Swapping residues in a minibinder against a pyridoxamine 5'-phosphate oxidase domain

The target is a pyridoxamine 5'-phosphate oxidase N-terminal domain-containing protein from the Terrabacteria group.

Target sequence: MLIPLSHQALLDGPYWAALTTVMPDGQPQTTPVWCNIEGDFVMVNTMRGFRKEKNMRANPRVTLLVYDPRNPFRNIEVRGEVVEMTETGAVEHNDRLAQLYLGNPAAHFFGDAIPAALAVKFQPVKVSIKPLHVRVEG

Starting binder: MTERELADLIHVRMVELLQQGRRAEVRRLLRGARRKARTAPDTAPWRRLLAGLEMFAPEYGFNMAAEND

Structure prediction before any mutation:
């Protein structure tokens, strides 16, 4: 298990993550995301057609950083590889992230995180990231 | 119209404007949403709008911290 028990909560709690993906020209691009853990994978969600979604399909190497905003010296960096990107179960995964990050077990991403009317404009994509190297501090 | 309903309409409009590249209009609405997040009778929907926009704005190259278009 590459993710140490001391820091698992940063990846499986309501901590915003910085996800870095690689642009077609090799430039790193970092965006904020929600994440959680499913089995041995770090999970994120995105939308079909987003720049980060295209980046991960073209180059599966990613880095994800989470720090505790109350104590930023406590942090975890995951260097990983995307091993699956699927629309199957992606709406449900996005709802679970909304429940975690909003602290509401009945939450839906479309409806409680963003307006329900936007659901027709976006298709969620569930992304599974296999950790390759993990560094922790604090 | 409730604060939640108004915030939702403004949020949808901001996403439409982002998709059209109409950044100055998004910034005007953003200034209003920030004011509402401090001053509205119910600020929670406006704070939710701001958080949700943080997730989407980078995909359109929109910097929420900037002061102009």
């Amino acid at each position: 298990m590459l993710i140490p028990l001391s820091h698992q909560a940063l990846l499986d709690g309501p901590y915003w993550a910085a996800l870095t993906t690689v642009m077609p020209d090799g430039q790193p691009q970092t965006t904020p995301v929600w994440c959680n853990i499913e089995g041995d994978f770090v999970m994120v969600n995105t939308m079909r057609g987003f720049r980060k979604e295209k980046n991960m399909r073209a180059n599966p190497r990613v880095t994800l950083l989470v720090y505790d905003p109350r104590n930023p010296f406590r942090n975890i960096e995951v260097r990983g590889e995307v091993v699956e990107m699927t629309e199957t179960g992606a709406v449900e995964h996005n709802d679970r992230l909304a429940q975690l990050y909003l602290g509401n077990p009945a939450a839906h991403f479309f409806g409680d995180a963003i307006p329900a009317a936007l659901a027709v404009k976006f298709q969620p994509v569930k992304v599974s990231i296999k950790p390759l190297h993990v560094r922790v501090e604090g | 119209m409730t604060e939640r309903e108004l915030a939702d309409l403004i949020h949808v409009r901001m996403v439409e404007l982002l998709q059209q590249g109409r950044r100055a209009e998004v910034r005007r609405l953003l200034r209003g949403a920030r004011r509402k997040a401090r001053t509205a009778p119910d600020t929670a929907p406006w704070r939710r709008l701001l958080a949700g926009l943080e997730m989407f704005a980078p995909e359109y190259g929109f910097n929420m911290a900037a002061e102009n278009d």

Every structure and binding effect here is computed, not measured.

1. Which way does predicted binding move with p.His11Leu/p.Val15Asp/p.Gln19Arg/p.Glu59Lys? In the binder's first helix, His11 touches target Ile114 and Pro115, Val15 meets Leu118 and Phe122, and Gln19 grazes Lys121 and Phe122. Binder Glu59, in the third helix, lies against target Phe50, hydrogen-bonds to the Arg51 backbone and forms a salt bridge with Lys52. Predicted binding deteriorates sharply, and the mutant cannot be placed reliably. Likely causes are a charge on a hydrophobic patch at position 15 and repulsion between binder Lys59 and target Lys52.

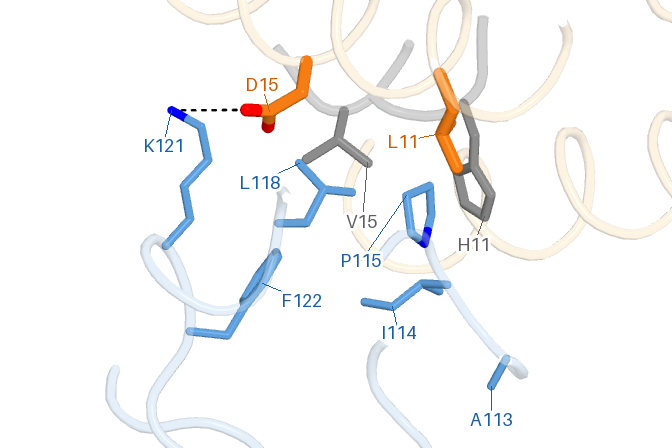
Binder p.Val15Asp/p.His11Leu near target Ile114, Pro115, Leu118 and Phe122, with old side chains gray, new ones orange and target residues blue. In every panel, a dashed line is a polar contact in that particular model; a bond that most other predictions lack is treated as absent in the text.

2. Is p.Val12Asp/p.Arg48Lys/p.Glu54Ala/p.Phe56Asn beneficial? Binder Val12 touches target Pro115 and Leu118, while Arg48 meets Asp112 and Ala113 and hydrogen-bonds to the Asp112 backbone. Binder Glu54 brushes target Pro32, and Phe56 nestles among Phe50, Ile114 and Phe122. No, it is predicted to be highly detrimental, with no dependable binding position. Making positions 12 and 56 polar probably spoils hydrophobic packing, though no swap is isolated.

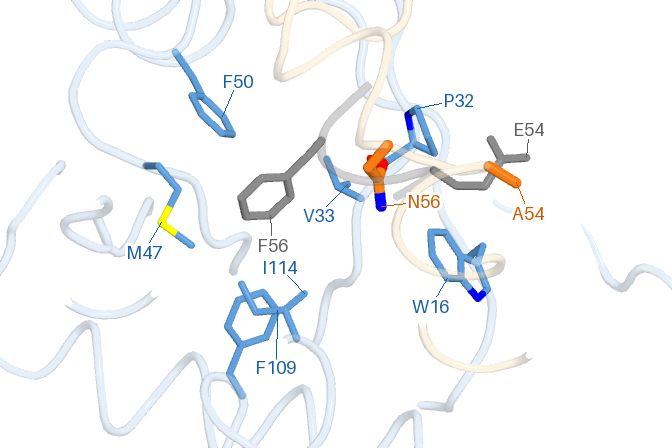
Binder p.Phe56Asn/p.Glu54Ala, laid onto the earlier design's pose, near target Pro32, Phe50 and Ile114.

3. Does p.Asp8Ser/p.Arg48Ile/p.Ala51Leu/p.Glu59Gly make a weaker binder? Binder Asp8 rests on target Pro115, Ala51 skims Trp16, and Arg48 and Glu59 hold the Asp112 and Phe50–Lys52 regions respectively. Yes, it is predicted to be far weaker, and its placement is uncertain. Isoleucine and glycine lack polar side chains, so both anchors are plausibly lost.

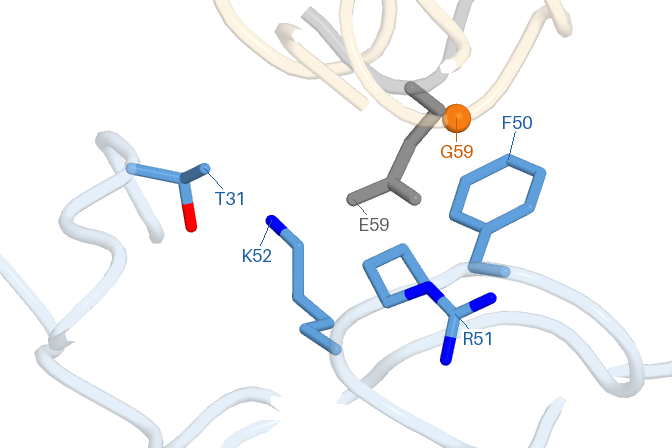
Binder p.Glu59Gly beside target Phe50, Arg51 and Lys52.

4. In which direction does p.His11Tyr/p.Glu59Gln take binding? Binder His11 touches target Ile114 and Pro115, and Glu59 pairs with Lys52. Steeply downward, the prediction says. Tyr11 keeps its neighbours and adds target Leu118, but Gln59 retains only Phe50, losing the salt bridge and the backbone hydrogen bond. Glutamine is about the size of glutamate, which suggests that the charge matters, although the tyrosine may share the blame.

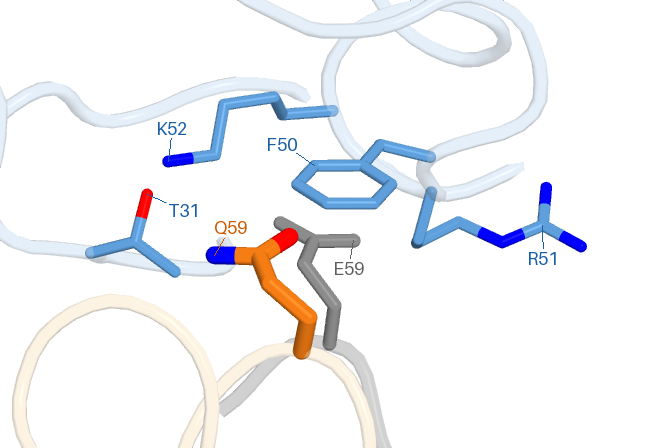
Binder p.Glu59Gln beside target Phe50, Arg51 and Lys52.

5. Can p.Ala51Val/p.Glu59Leu be regarded as helpful? Binder Ala51 is just within reach of target Trp16, and Glu59 meets Phe50, Arg51 and Lys52. No, it is predicted to be very harmful, and no trustworthy complex emerges. Leucine might suit Phe50, but it can neither accept a hydrogen bond nor balance a lysine's charge.

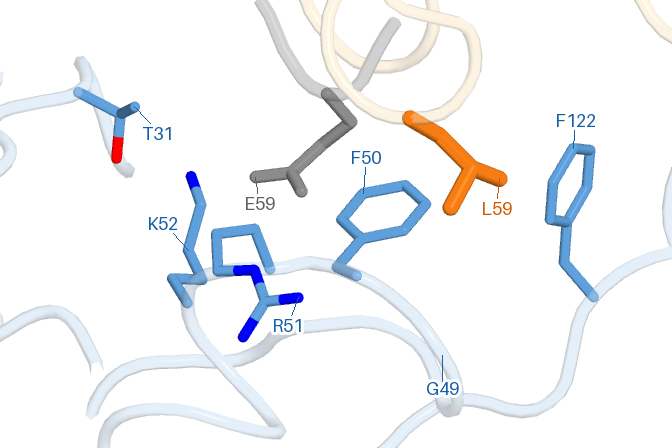
Binder p.Glu59Leu near target Phe50, Arg51 and Lys52.

6. Does p.Met55Tyr/p.Asn68Asp weaken the binder? Its Met55, in the third helix, touches target Trp16, Trp34 and Phe109, while Asn68 sits in a loop without lasting target contact. No, predicted binding is stronger, and this mutant becomes the running best. Tyr55 keeps Phe109 and trades the tryptophans for Met47 and Phe50. Binder Phe56 gains target Leu118, and Arg48 loses Ala113. Since Asp68 stays free, the likelier source of the gain is a ring fitting among the target's phenylalanines.

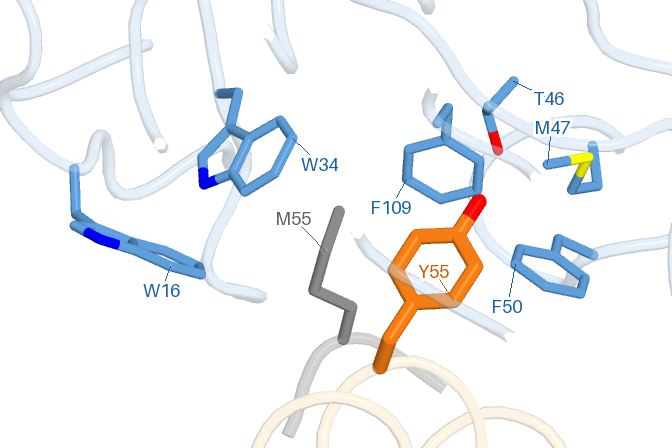
Binder p.Met55Tyr among target Trp16, Trp34, Met47, Phe50 and Phe109.

7. How does binding shift with p.Leu9Ala/p.Glu54Gly? In the running best, neither Leu9 in the first helix nor Glu54 in the third keeps contact with the target. There is essentially no predicted shift, and the swaps are dropped. The new residues also stay clear. Binder Pro58 picks up target Thr31, and Glu59 adds packing and a backbone hydrogen bond at Lys52, to no evident benefit.

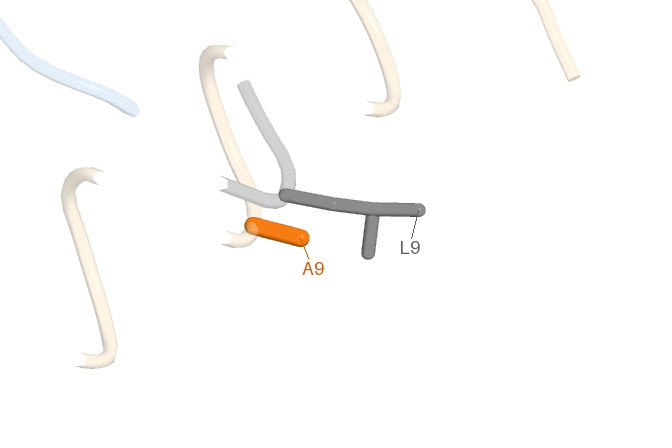
Binder p.Leu9Ala, with no target residue close enough to draw.

8. Is p.Asp8Asn/p.Glu59Pro good for engaging the target? Binder Asp8 leans on target Pro115, and Glu59 still grips Phe50, Arg51 and Lys52. No, it is predicted to be severely detrimental. Asn8 keeps Pro115, but Pro59 holds only Phe50. The lost polar bonds are the likely cause, and proline may also distort the helix.

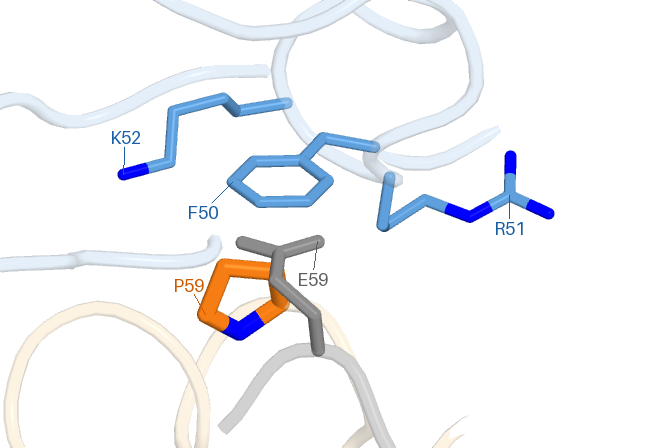
Binder p.Glu59Pro beside target Phe50, Arg51 and Lys52.

9. Does p.Thr43Ser/p.Arg47Phe/p.Leu53Phe/p.Ala66Asp give a weaker binder? Ala66 lies in a binder loop and the others in the third helix, none in sustained contact with the target. No, it is predicted to give a stronger one, now the running best. The new residues also stay off the target. Binder Glu59 gains packing and a backbone hydrogen bond at target Lys52, but mutant 7 did so without benefit, so the contacts leave this gain unexplained.

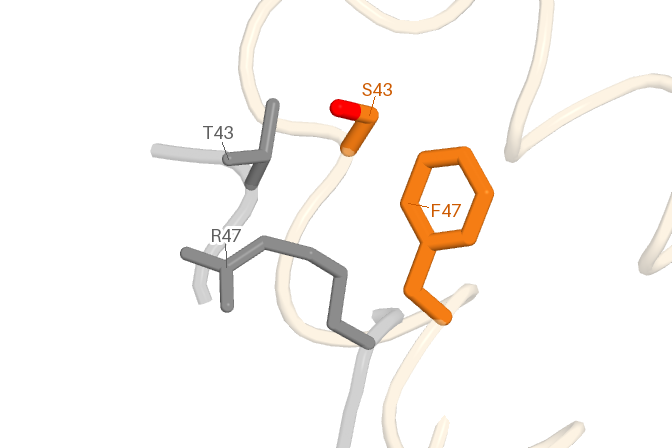
Binder p.Thr43Ser/p.Arg47Phe, with no target residue near enough to show.

10. Which way does p.Glu25Ala/p.Tyr55Phe move binding? Binder Glu25, in the second helix, is clear of the target, while Tyr55 now touches target Met47, Phe50, Phe109 and Ile114. Predicted binding barely moves, so the running best stands. Phe55 keeps the same partners, suggesting that the ring does the work and the hydroxyl is dispensable.

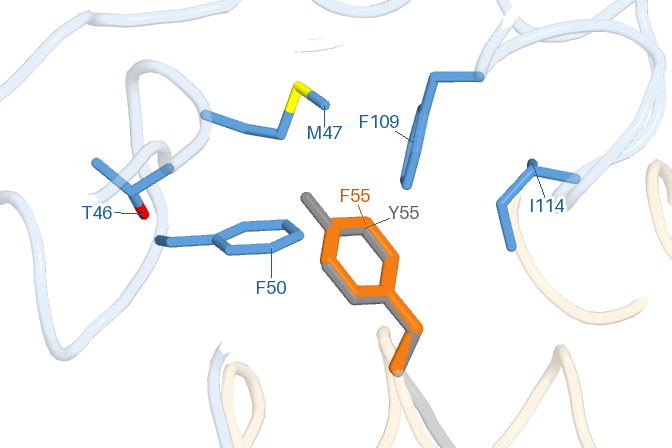
Binder p.Tyr55Phe among target Met47, Phe50, Phe109 and Ile114.

11. Can p.Val12Ala/p.Val15Ile/p.Glu16Tyr/p.Tyr60Gln count as beneficial? Binder Val12 and Val15 both touch target Leu118, and Val15 also meets Phe122. Binder Glu16 forms a salt bridge with target Lys121, and Tyr60 lies against Phe50. No, it is predicted to do great harm, leaving the binding position unresolved. Removing a charge pair and a ring while resizing both valines probably undermines the grip of both helices.

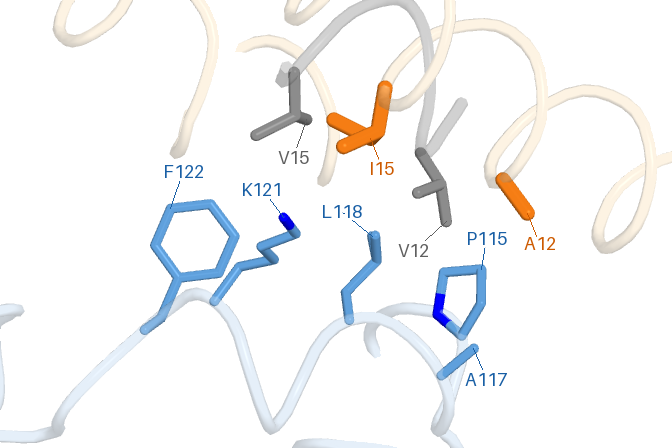
Binder p.Val12Ala/p.Val15Ile near target Pro115, Leu118, Lys121 and Phe122.

12. Does p.Val15Ile/p.Glu59Asp weaken binding? Binder Val15 meets target Leu118 and Phe122, while Glu59 touches Phe50, bonds to the Arg51 and Lys52 backbones and pairs with the Lys52 charge. Yes, predicted binding is weaker, though the fall is smaller than in earlier mutants that alter position 59. Every contact at both positions survives, so contacts alone do not explain it. The retained charge may limit the damage, with aspartate slightly short or isoleucine slightly bulky.

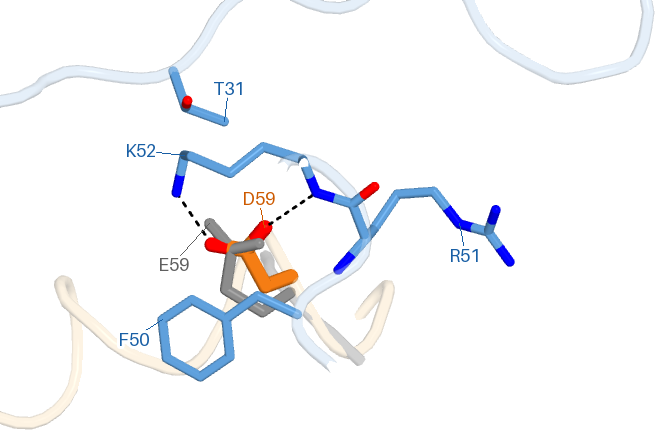
Binder p.Glu59Asp beside target Phe50, Arg51 and Lys52.

13. What direction does binding take with p.His11Leu/p.Ala40Ser? Binder His11 now touches only target Pro115, and Ala40 sits in a loop off the interface. Upward: predicted binding improves, and both swaps join the running best. Leu11 keeps Pro115 and Ser40 stays free. Leucine may suit the nonpolar proline ring better, although the serine could contribute. Mutant 1, which also carried Leu11, probably suffered from its other swaps.

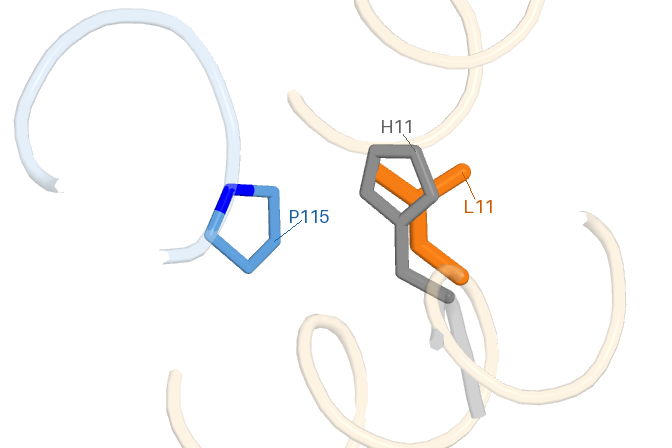
Binder p.His11Leu beside target Pro115.

14. Is p.Lys36Glu/p.Met64Pro beneficial? Neither Lys36, in the binder's second helix, nor Met64, in a loop, holds on to the target. No, it is predicted to be inconsequential and is not kept. Both replacements remain off the interface. Binder Arg4 gains a hydrogen bond to the target's Gly111 backbone, apparently worth little.

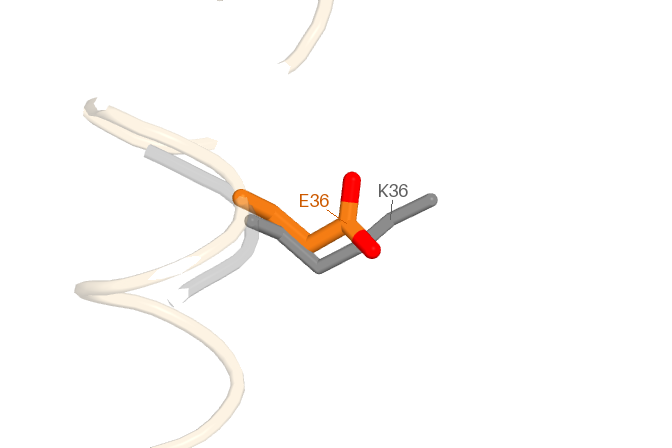
Binder p.Lys36Glu, with no target residue in drawing range.

15. Does p.Arg23Asn/p.Glu25Ala make the binder weaker? Both residues lie in its second helix, without persistent target contact. No, predicted binding is about unchanged, and the running best stays. The replacements make no lasting contact either, which probably explains why losing these charges matters little.

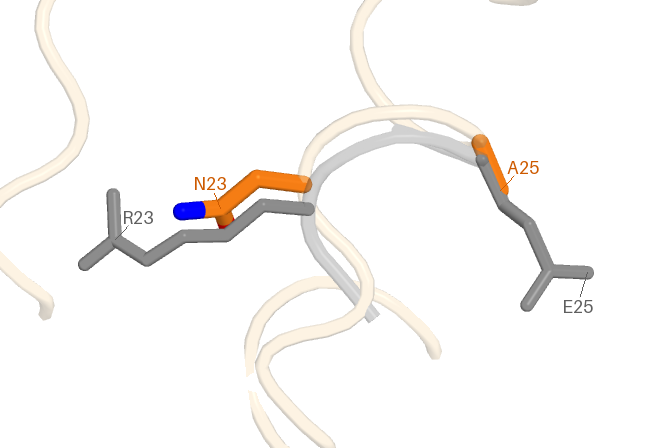
Binder p.Arg23Asn/p.Glu25Ala, with no target residue close enough to appear.

16. Where does p.Leu9Ala/p.Lys36Glu take binding? Binder Leu9 and Lys36, in the first and second helices, both stand clear of the target. Predicted binding stays roughly level, and the swaps are set aside. The new side chains also remain clear, consistent with mutants 7 and 14.

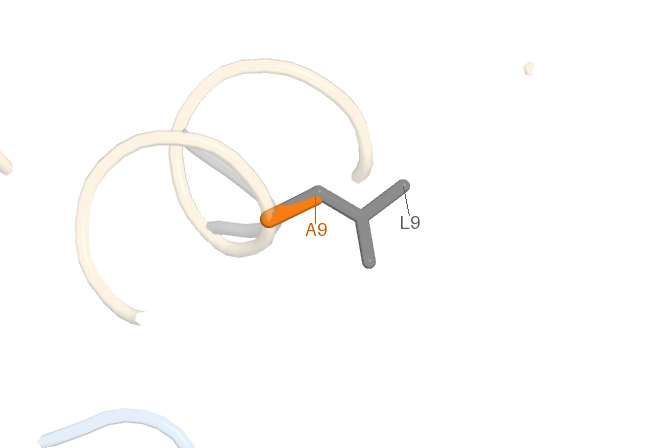
Binder p.Leu9Ala, with no target residue near enough to draw.

The best design overall is mutant 13, which also carries the swaps of mutants 6 and 9. It is predicted to bind far better than the start, with a confidently modelled interface.

Final binder: MTERELADLILVRMVELLQQGRRAEVRRLLRGARRKARTSPDSAPWFRLLAGFEYFAPEYGFNMADEDD

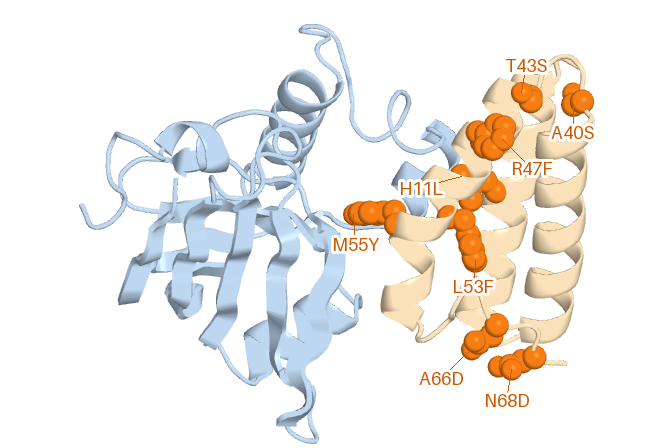
The final complex, with the target pale blue, the binder pale orange and side chains that differ from the start as orange spheres.

For this target, the predictions favor a hydrophobic centre edged by polar anchors. Binder position 55 suits tyrosine or phenylalanine against target Met47, Phe50, Phe109 and Ile114, supported by binder Phe56 and Tyr60. Along the first helix, they favor leucine at 11 and valines at 12 and 15, covering target Pro115, Leu118 and Phe122.

The clearest preference is for glutamate at binder position 59, meeting the target's Lys52 charge and the Arg51 and Lys52 backbones. Every mutant replacing it is predicted to bind worse, though each carries other swaps. On thinner evidence, the predictions favor keeping binder Glu16 opposite target Lys121, and binder Arg48 at the Gly111 and Asp112 backbones. They argue against removing or reversing the charge at 59, and against polar side chains at 12, 15 or 56.